Nanobody recognition of a Methylomonas DUF2288 protein

The target is a DUF2288 domain-containing protein from Methylomonas.

Target sequence: MTDSLRDLEKTKLNQETSLISWLELQRFFAAGLAISVEKELDLVEVAYQFSIDNKQIVNDWLQAKRIAPVSDQLARDWFENKADVWAVVVKPWILVQDATTRPSAINH

Starting nanobody, numbered sequentially rather than by an antibody scheme: QLQLVESGGGLVQAGGSLRLSCTASGFALNMGWFRQGPGKEREFVASIRYGIGRTYYADSVKGRFTISRDNAKNTLYLQMNSLKSEDTAVYYCATGFSPFGGPINEEDYLYWGKGTRVTVSS

This is the structural model for those sequences.
Amino acid sequence: MTDSLRDLEKTKLNQETSLISWLELQRFFAAGLAISVEKELDLVEVAYQFSIDNKQIVNDWLQAKRIAPVSDQLARDWFENKADVWAVVVKPWILVQDATTRPSAINH
Amino acid sequence: QLQLVESGGGLVQAGGSLRLSCTASGFALNMGWFRQGPGKEREFVASIRYGIGRTYYADSVKGRFTISRDNAKNTLYLQMNSLKSEDTAVYYCATGFSPFGGPINEEDYLYWGKGTRVTVSS
Repeated sequence: MTDSLRDLEKTKLNQETSLISWLELQRFFAAGLAISVEKELDLVEVAYQFSIDNKQIVNDWLQAKRIAPVSDQLARDWFENKADVWAVVVKPWILVQDATTRPSAINH
Repeated sequence: QLQLVESGGGLVQAGGSLRLSCTASGFALNMGWFRQGPGKEREFVASIRYGIGRTYYADSVKGRFTISRDNAKNTLYLQMNSLKSEDTAVYYCATGFSPFGGPINEEDYLYWGKGTRVTVSS
């Protein structure tokens, strides 16, 4: 995909990214469809690579544990803390990234 | 680097049973078994998805083969019962993840073992 088409798709995915309570995503987690994204990765970039079925980079991230299915421990911690996550759907998957700082708060 | 090591192949009489194992050295999501018989193209046998563990089987092995995995040991199994001569093949363990790929397409598996030979005698 050309750079301009890539930028267009990433803009669309960015617009579809939302802050949502982890409590709302339990059906995705129960189905094994929730993928956690480490804080150092750009969530929109990961969503883009999913959207184009880039098997190599996605598998590289999985092997490096930079992305992973949401673990039972992480899911429990987020549930108990009523955590918010940044989320974007790349059907049938939901990609989630920890957002401990609420969007309406002043970031440091 | 992710590595897959198969074991459990051997010689068995028709009607017999054999259990294959495959241990992954790294994180594995979807795992599957493929086989290549003499003079044939490699074909899908069975796969199991990560998570809930939905399983898929080629029509030629349904009811006779059972795939399972132990996520804690990162190990995939194939229980093969009621073996037939046409099951003679090198059996390959494979793993990978494809956001949109299907569980039966070999192009969606990026990591492959070297294979274990199964010979079913008449």

Every structure and every effect on binding described here is a computed prediction, not a measurement.

The first design makes the edit Y111I in the starting nanobody, and predicted affinity falls. Y111, at the end of the binder's CDR3 loop, lies against N59 in a target helix. With isoleucine there, the complex cannot be modelled with confidence. A flat ring may cover the asparagine better than a short, branched side chain does. The starting sequence remains the incumbent, the best design so far and the basis for the next edit.

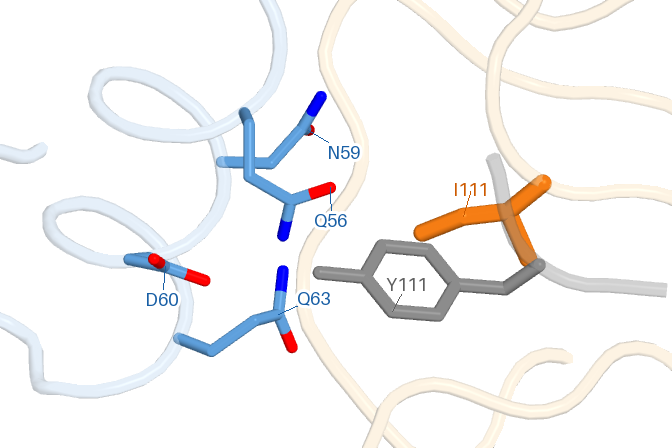
Y111I near target N59 and Q63, with the old side chain in gray, the new one in orange and target residues in blue. Throughout, dashed lines are the polar contacts of just the one model drawn; a bond that most other predictions lack is treated as absent in the text.

P99W is predicted to impair binding severely. In the incumbent, this CDR3 proline rests on target F50 and D53 and forms a backbone hydrogen bond with target W93. The tryptophan variant has no reliable pose, so its contacts are unknown, but the indole is plausibly too large for a place where the two chains approach so closely.

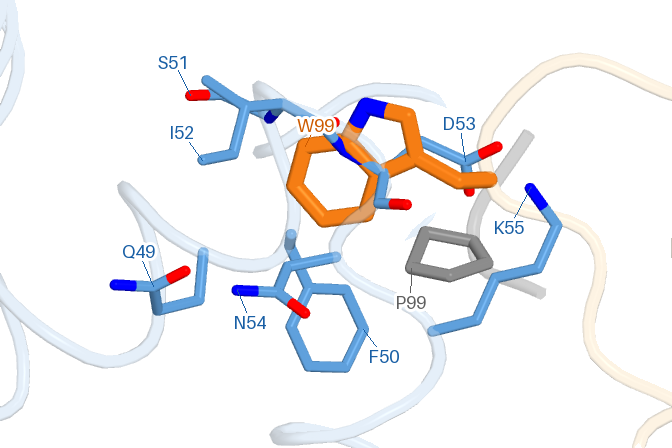
P99W overlaid on the incumbent's pose, beside target F50, S51 and D53.

With F97M, predicted affinity decreases sharply. The binder's F97, also in CDR3, sits in a hydrophobic cluster of target F50, V58, L62 and W93 and makes a backbone hydrogen bond to target N59. Methionine preserves the nonpolar character, yet the binder's placement becomes uncertain. This suggests that the cluster needs the shape and rigidity of a phenyl ring as well as its hydrophobicity.

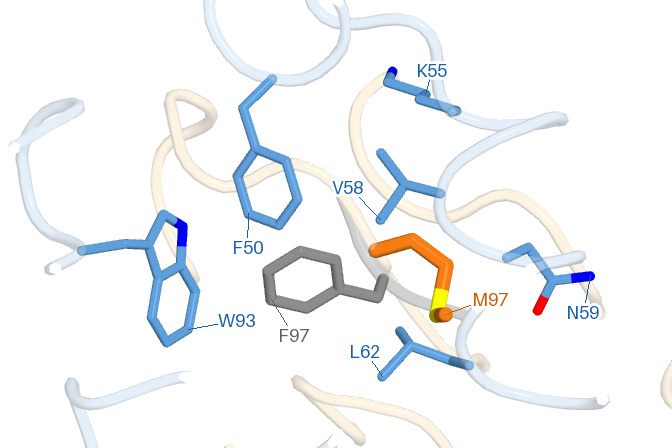
F97M among target F50, V58, L62 and W93.

The next design, S98E, is predicted to be highly damaging. The binder's S98 hydrogen-bonds to target D53 and touches target K55. Glutamate cannot donate that bond, and it would bring a negative charge close to the aspartate. Those costs probably outweigh any attraction to the lysine, although there is no dependable model of the variant to confirm it.

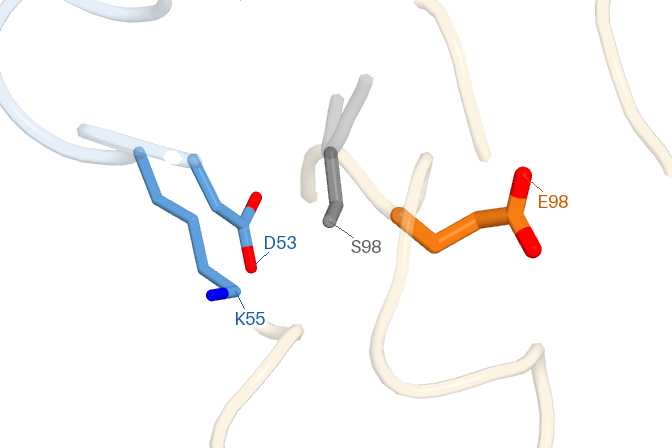
S98E beside target D53 and K55.

Predicted affinity falls steeply with D108G. Late in CDR3, the binder's D108 lies against target K55 and forms a salt bridge with it, despite the like charge of target D53 nearby. Glycine removes both the attraction and the repulsion, and no well-defined complex results. The salt bridge may be worth more than the repulsion costs, though a more flexible loop could also contribute.

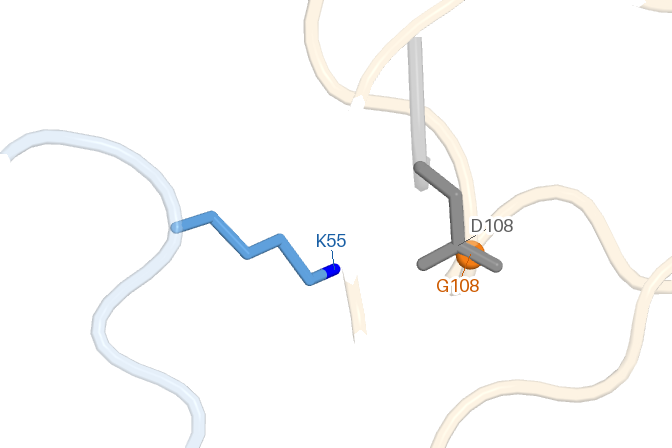
D108G next to target K55.

D108Y is also predicted to impair binding greatly. Tyrosine could in principle lay its ring along target K55, but it cannot replace the aspartate's ionic bond, and the binding geometry is again unresolved. Since a large side chain fares poorly too, the flexibility of glycine seems a less likely explanation than the missing charge.

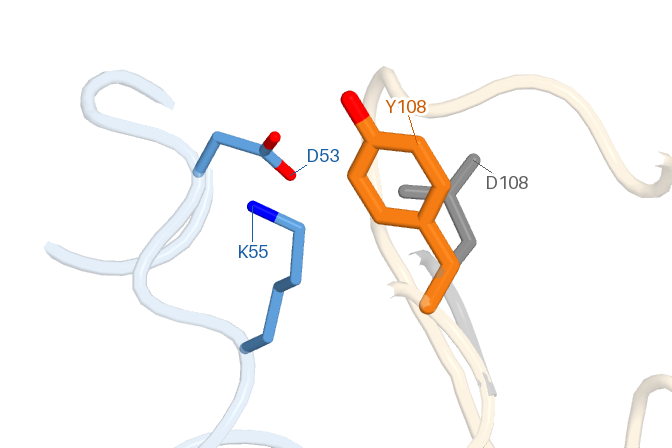
D108Y with target D53 and K55.

The edit F97W brings a large decrease in predicted affinity. Tryptophan keeps an aromatic face to offer target F50, V58, L62 and W93, but the variant finds no convincing arrangement on the target. Its fused rings may be too wide for the space that phenylalanine occupies.

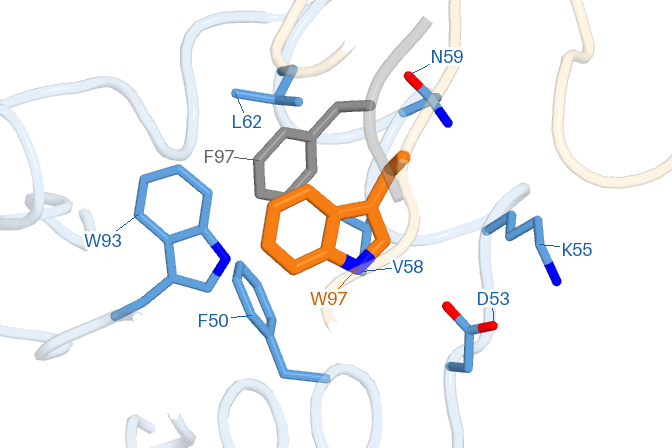
F97W surrounded by target F50, V58, N59, L62 and W93.

F97Y is likewise predicted to be very damaging. The edit adds only a hydroxyl, yet the pose becomes unreliable. Among the target's nonpolar side chains, that group would probably lose its water without gaining a hydrogen-bond partner, or simply lack room. Together, methionine, tryptophan and tyrosine point to a site closely matched to phenylalanine.

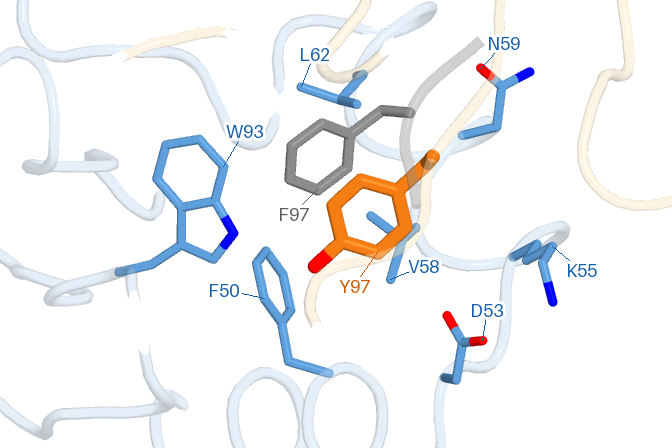
F97Y amid target F50, V58, L62 and W93.

I52F is predicted to be tolerated, with essentially no change in binding. The binder's I52, in CDR2, touches target A31, and phenylalanine touches the same residue without reaching another. An alanine offers little surface, which may be why the larger side chain earns nothing. The edit is not carried forward.

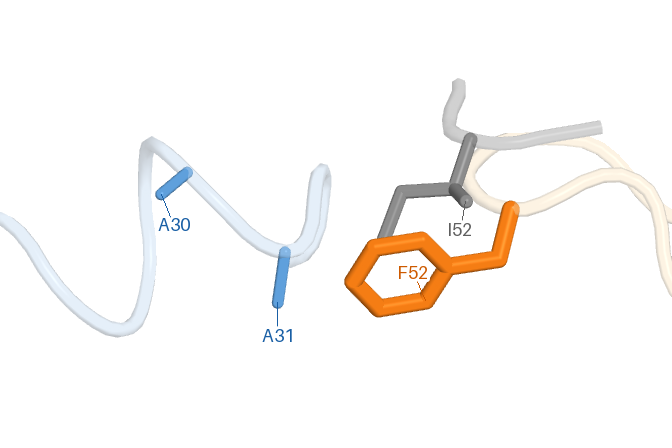
I52F beside target A30 and A31.

In the L110G design, predicted affinity falls a long way. The binder's L110, near the end of CDR3, lies across K55, Q56 and N59 on the target helix. Although polar, these residues have methylene groups against which a leucine can pack. Glycine leaves the binder without a settled position, presumably because that cover is gone and the loop is looser.

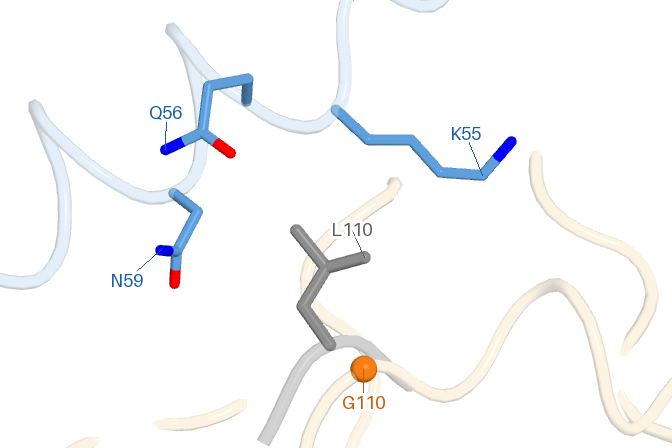
L110G alongside target K55, Q56 and N59.

P99Y is predicted to impair binding. Tyrosine retains the proline's contacts with target F50 and D53, spreads onto target S51, V90, K91 and W93, and hydrogen-bonds to the backbone of K91. A backbone hydrogen bond to D53 appears, but the one to W93 is lost, and the binder's F100 loses contact with target V90. The ring seems to gain its reach by disturbing interactions that matter more, so a broader footprint need not mean higher predicted affinity.

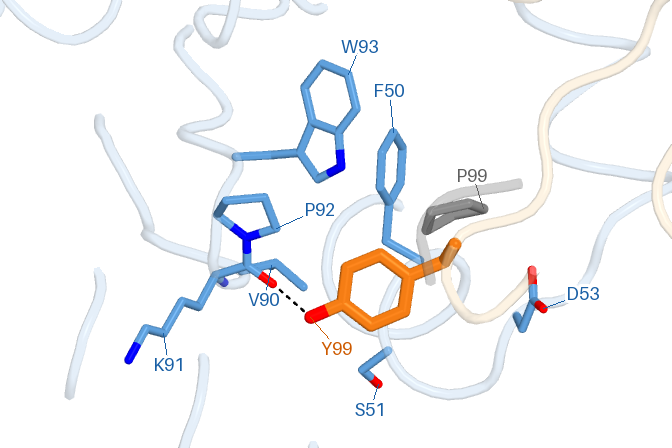
P99Y with target F50, D53, V90, K91 and W93.

With D108Q, predicted affinity again decreases greatly. Glutamine is polar and could accept a hydrogen bond from target K55, but it is neutral, and no trustworthy pose emerges. Glycine, tyrosine and glutamine differ widely in size and polarity while all lacking a carboxylate, which strengthens the inference that the salt bridge is what counts.

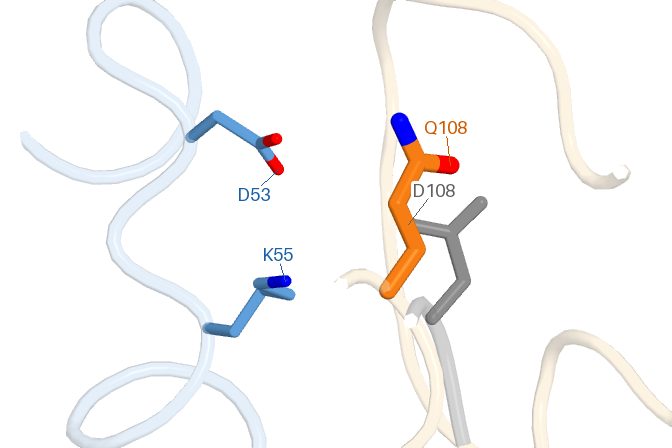
D108Q near target D53 and K55.

The design bearing Y50I is predicted to impair binding severely. The binder's Y50, in CDR2, rests on P69 in a target strand, whereas the isoleucine variant cannot be placed with any certainty. Aromatic rings stack favorably on proline, and a branched aliphatic group may be a poor substitute. Even so, this contact alone does not clearly explain so large an effect.

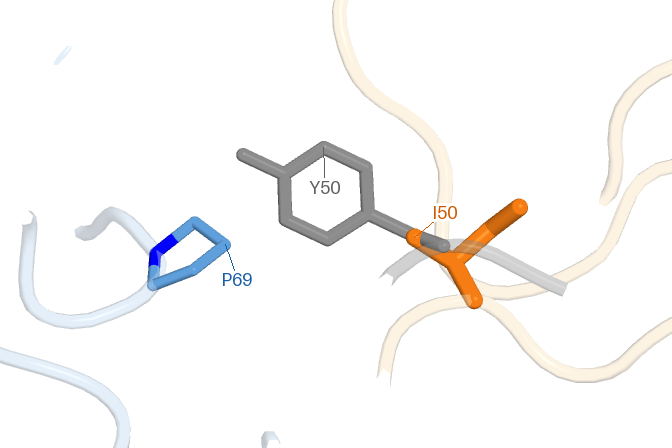
Y50I next to target P69.

Predicted affinity decreases with G101K. The binder's G101, in CDR3, only grazes target D53. A lysine might be expected to pair with that aspartate, but the modelled complex is too uncertain to show any such bond. Repulsion from target K55 or a need for glycine's backbone freedom could be responsible; the contacts do not settle the matter.

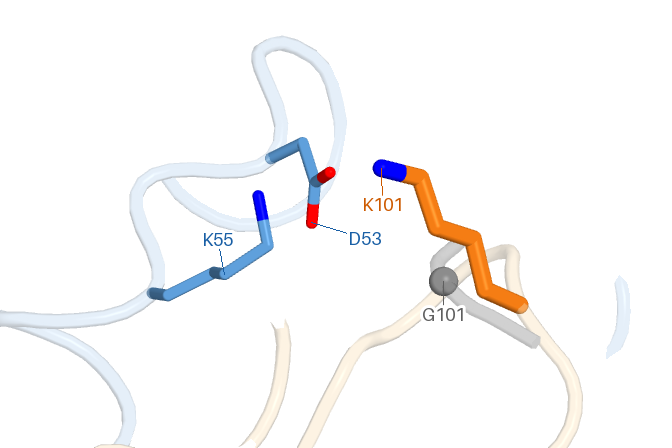
G101K in the vicinity of target D53 and K55.

P99T is predicted to improve binding, and this design becomes the incumbent. Threonine keeps the packing against target F50 and D53 and the backbone hydrogen bond to target W93. It adds a hydrogen bond to the main chain of F50 and a backbone hydrogen bond to D53, while the binder's F100 gives up its own backbone bond to that aspartate. Unlike proline, threonine has both a hydroxyl and a backbone NH to donate. It probably succeeds by supplying these in a compact residue, without the bulk of tyrosine or tryptophan.

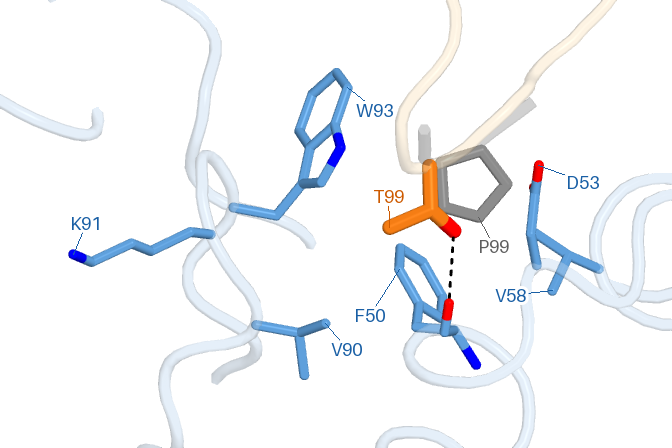
P99T beside target F50, D53 and W93.

Added to the incumbent carrying T99, L29D leaves predicted affinity about the same. The binder's L29, in CDR1, touches target L62 and P69, whereas aspartate makes no persistent contact with the target. The leucine apparently contributes little, and the new charge may escape a penalty by staying clear of the nonpolar surface. The incumbent keeps its leucine.

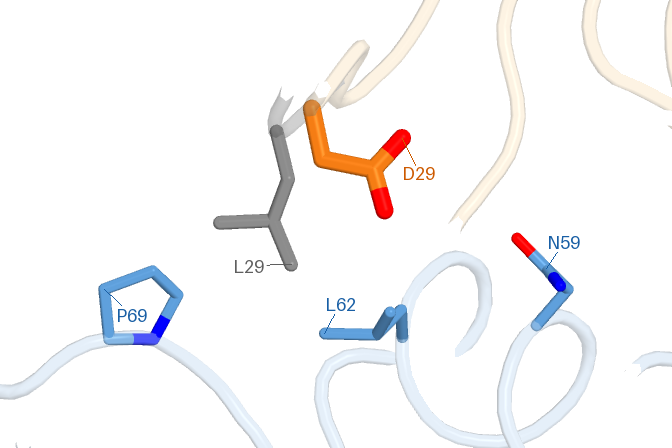
L29D near target N59, L62 and P69.

F100R is predicted to be strongly damaging. In the incumbent, F100 of CDR3 lies against target S51 and D53. Arginine holds no stable contact, even with the oppositely charged aspartate. The disturbance spreads along the loop: binder F97 loses its backbone hydrogen bond to target N59 and its contact with target L62, and binder S98 parts from target K55. A new contact between binder L29 and target W93 does not compensate. The phenylalanine may therefore help seat the neighboring stretch of CDR3.

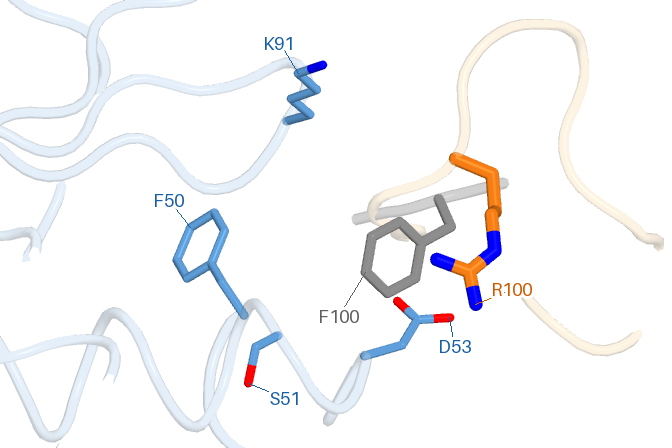
F100R with target F50, S51, D53 and K91.

With L29F, predicted affinity rises, and the edit is retained. Phenylalanine preserves the leucine's contact with target P69 and exchanges target L62 for target W93. Its ring can plausibly engage both the proline and the indole, joining CDR1 to the hydrophobic patch used by binder F97. This fits the neutral result with aspartate: leucine seems to offer little to lose, while an aromatic ring has something to gain.

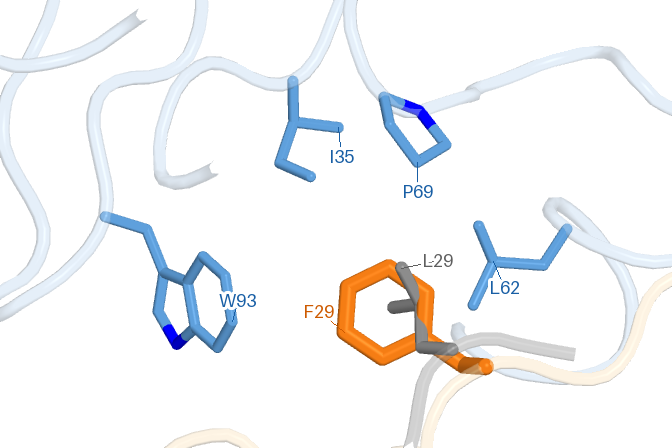
L29F among target I35, L62, P69 and W93.

The best design overall is L29F/P99T. Its predicted affinity is far higher than that of the starting nanobody, although its interface is modelled with only moderate confidence.

Final sequence: QLQLVESGGGLVQAGGSLRLSCTASGFAFNMGWFRQGPGKEREFVASIRYGIGRTYYADSVKGRFTISRDNAKNTLYLQMNSLKSEDTAVYYCATGFSTFGGPINEEDYLYWGKGTRVTVSS

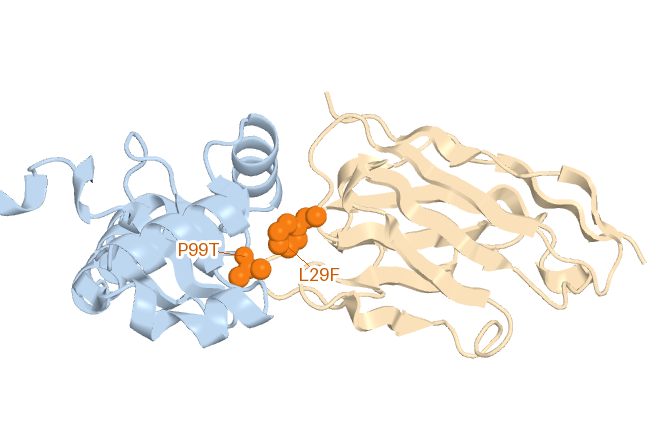
The whole final complex, with the target in pale blue, the binder in pale orange and the changed side chains, F29 and T99, as orange spheres.

The predictions favor a binder whose CDR3 carries most of the interface, centered on phenylalanine at position 97 against target F50, V58, L62 and W93. Beside it they prefer small hydrogen-bonding residues: serine at 98 for target D53 and threonine at 99 for the backbone of target F50. They also favor phenylalanine at 100, glycine at 101, an aspartate at 108 to pair with target K55, and L110 and Y111 to cover the target helix around N59. Outside CDR3, aromatic rings at binder positions 29 and 50 suit target P69, while position 52 accepts isoleucine or phenylalanine about equally.

The predictions argue against even conservative replacements for binder F97, large rings at 99, a neutral residue at 108, and loss of the packing side chains at 50, 110 and 111. They also disfavor the charges tried at 98, 100 and 101, however inviting target D53 and K55 appear. What this surface is predicted to reward is closely fitted aromatic rings, compact hydrogen-bond donors and a preserved salt bridge.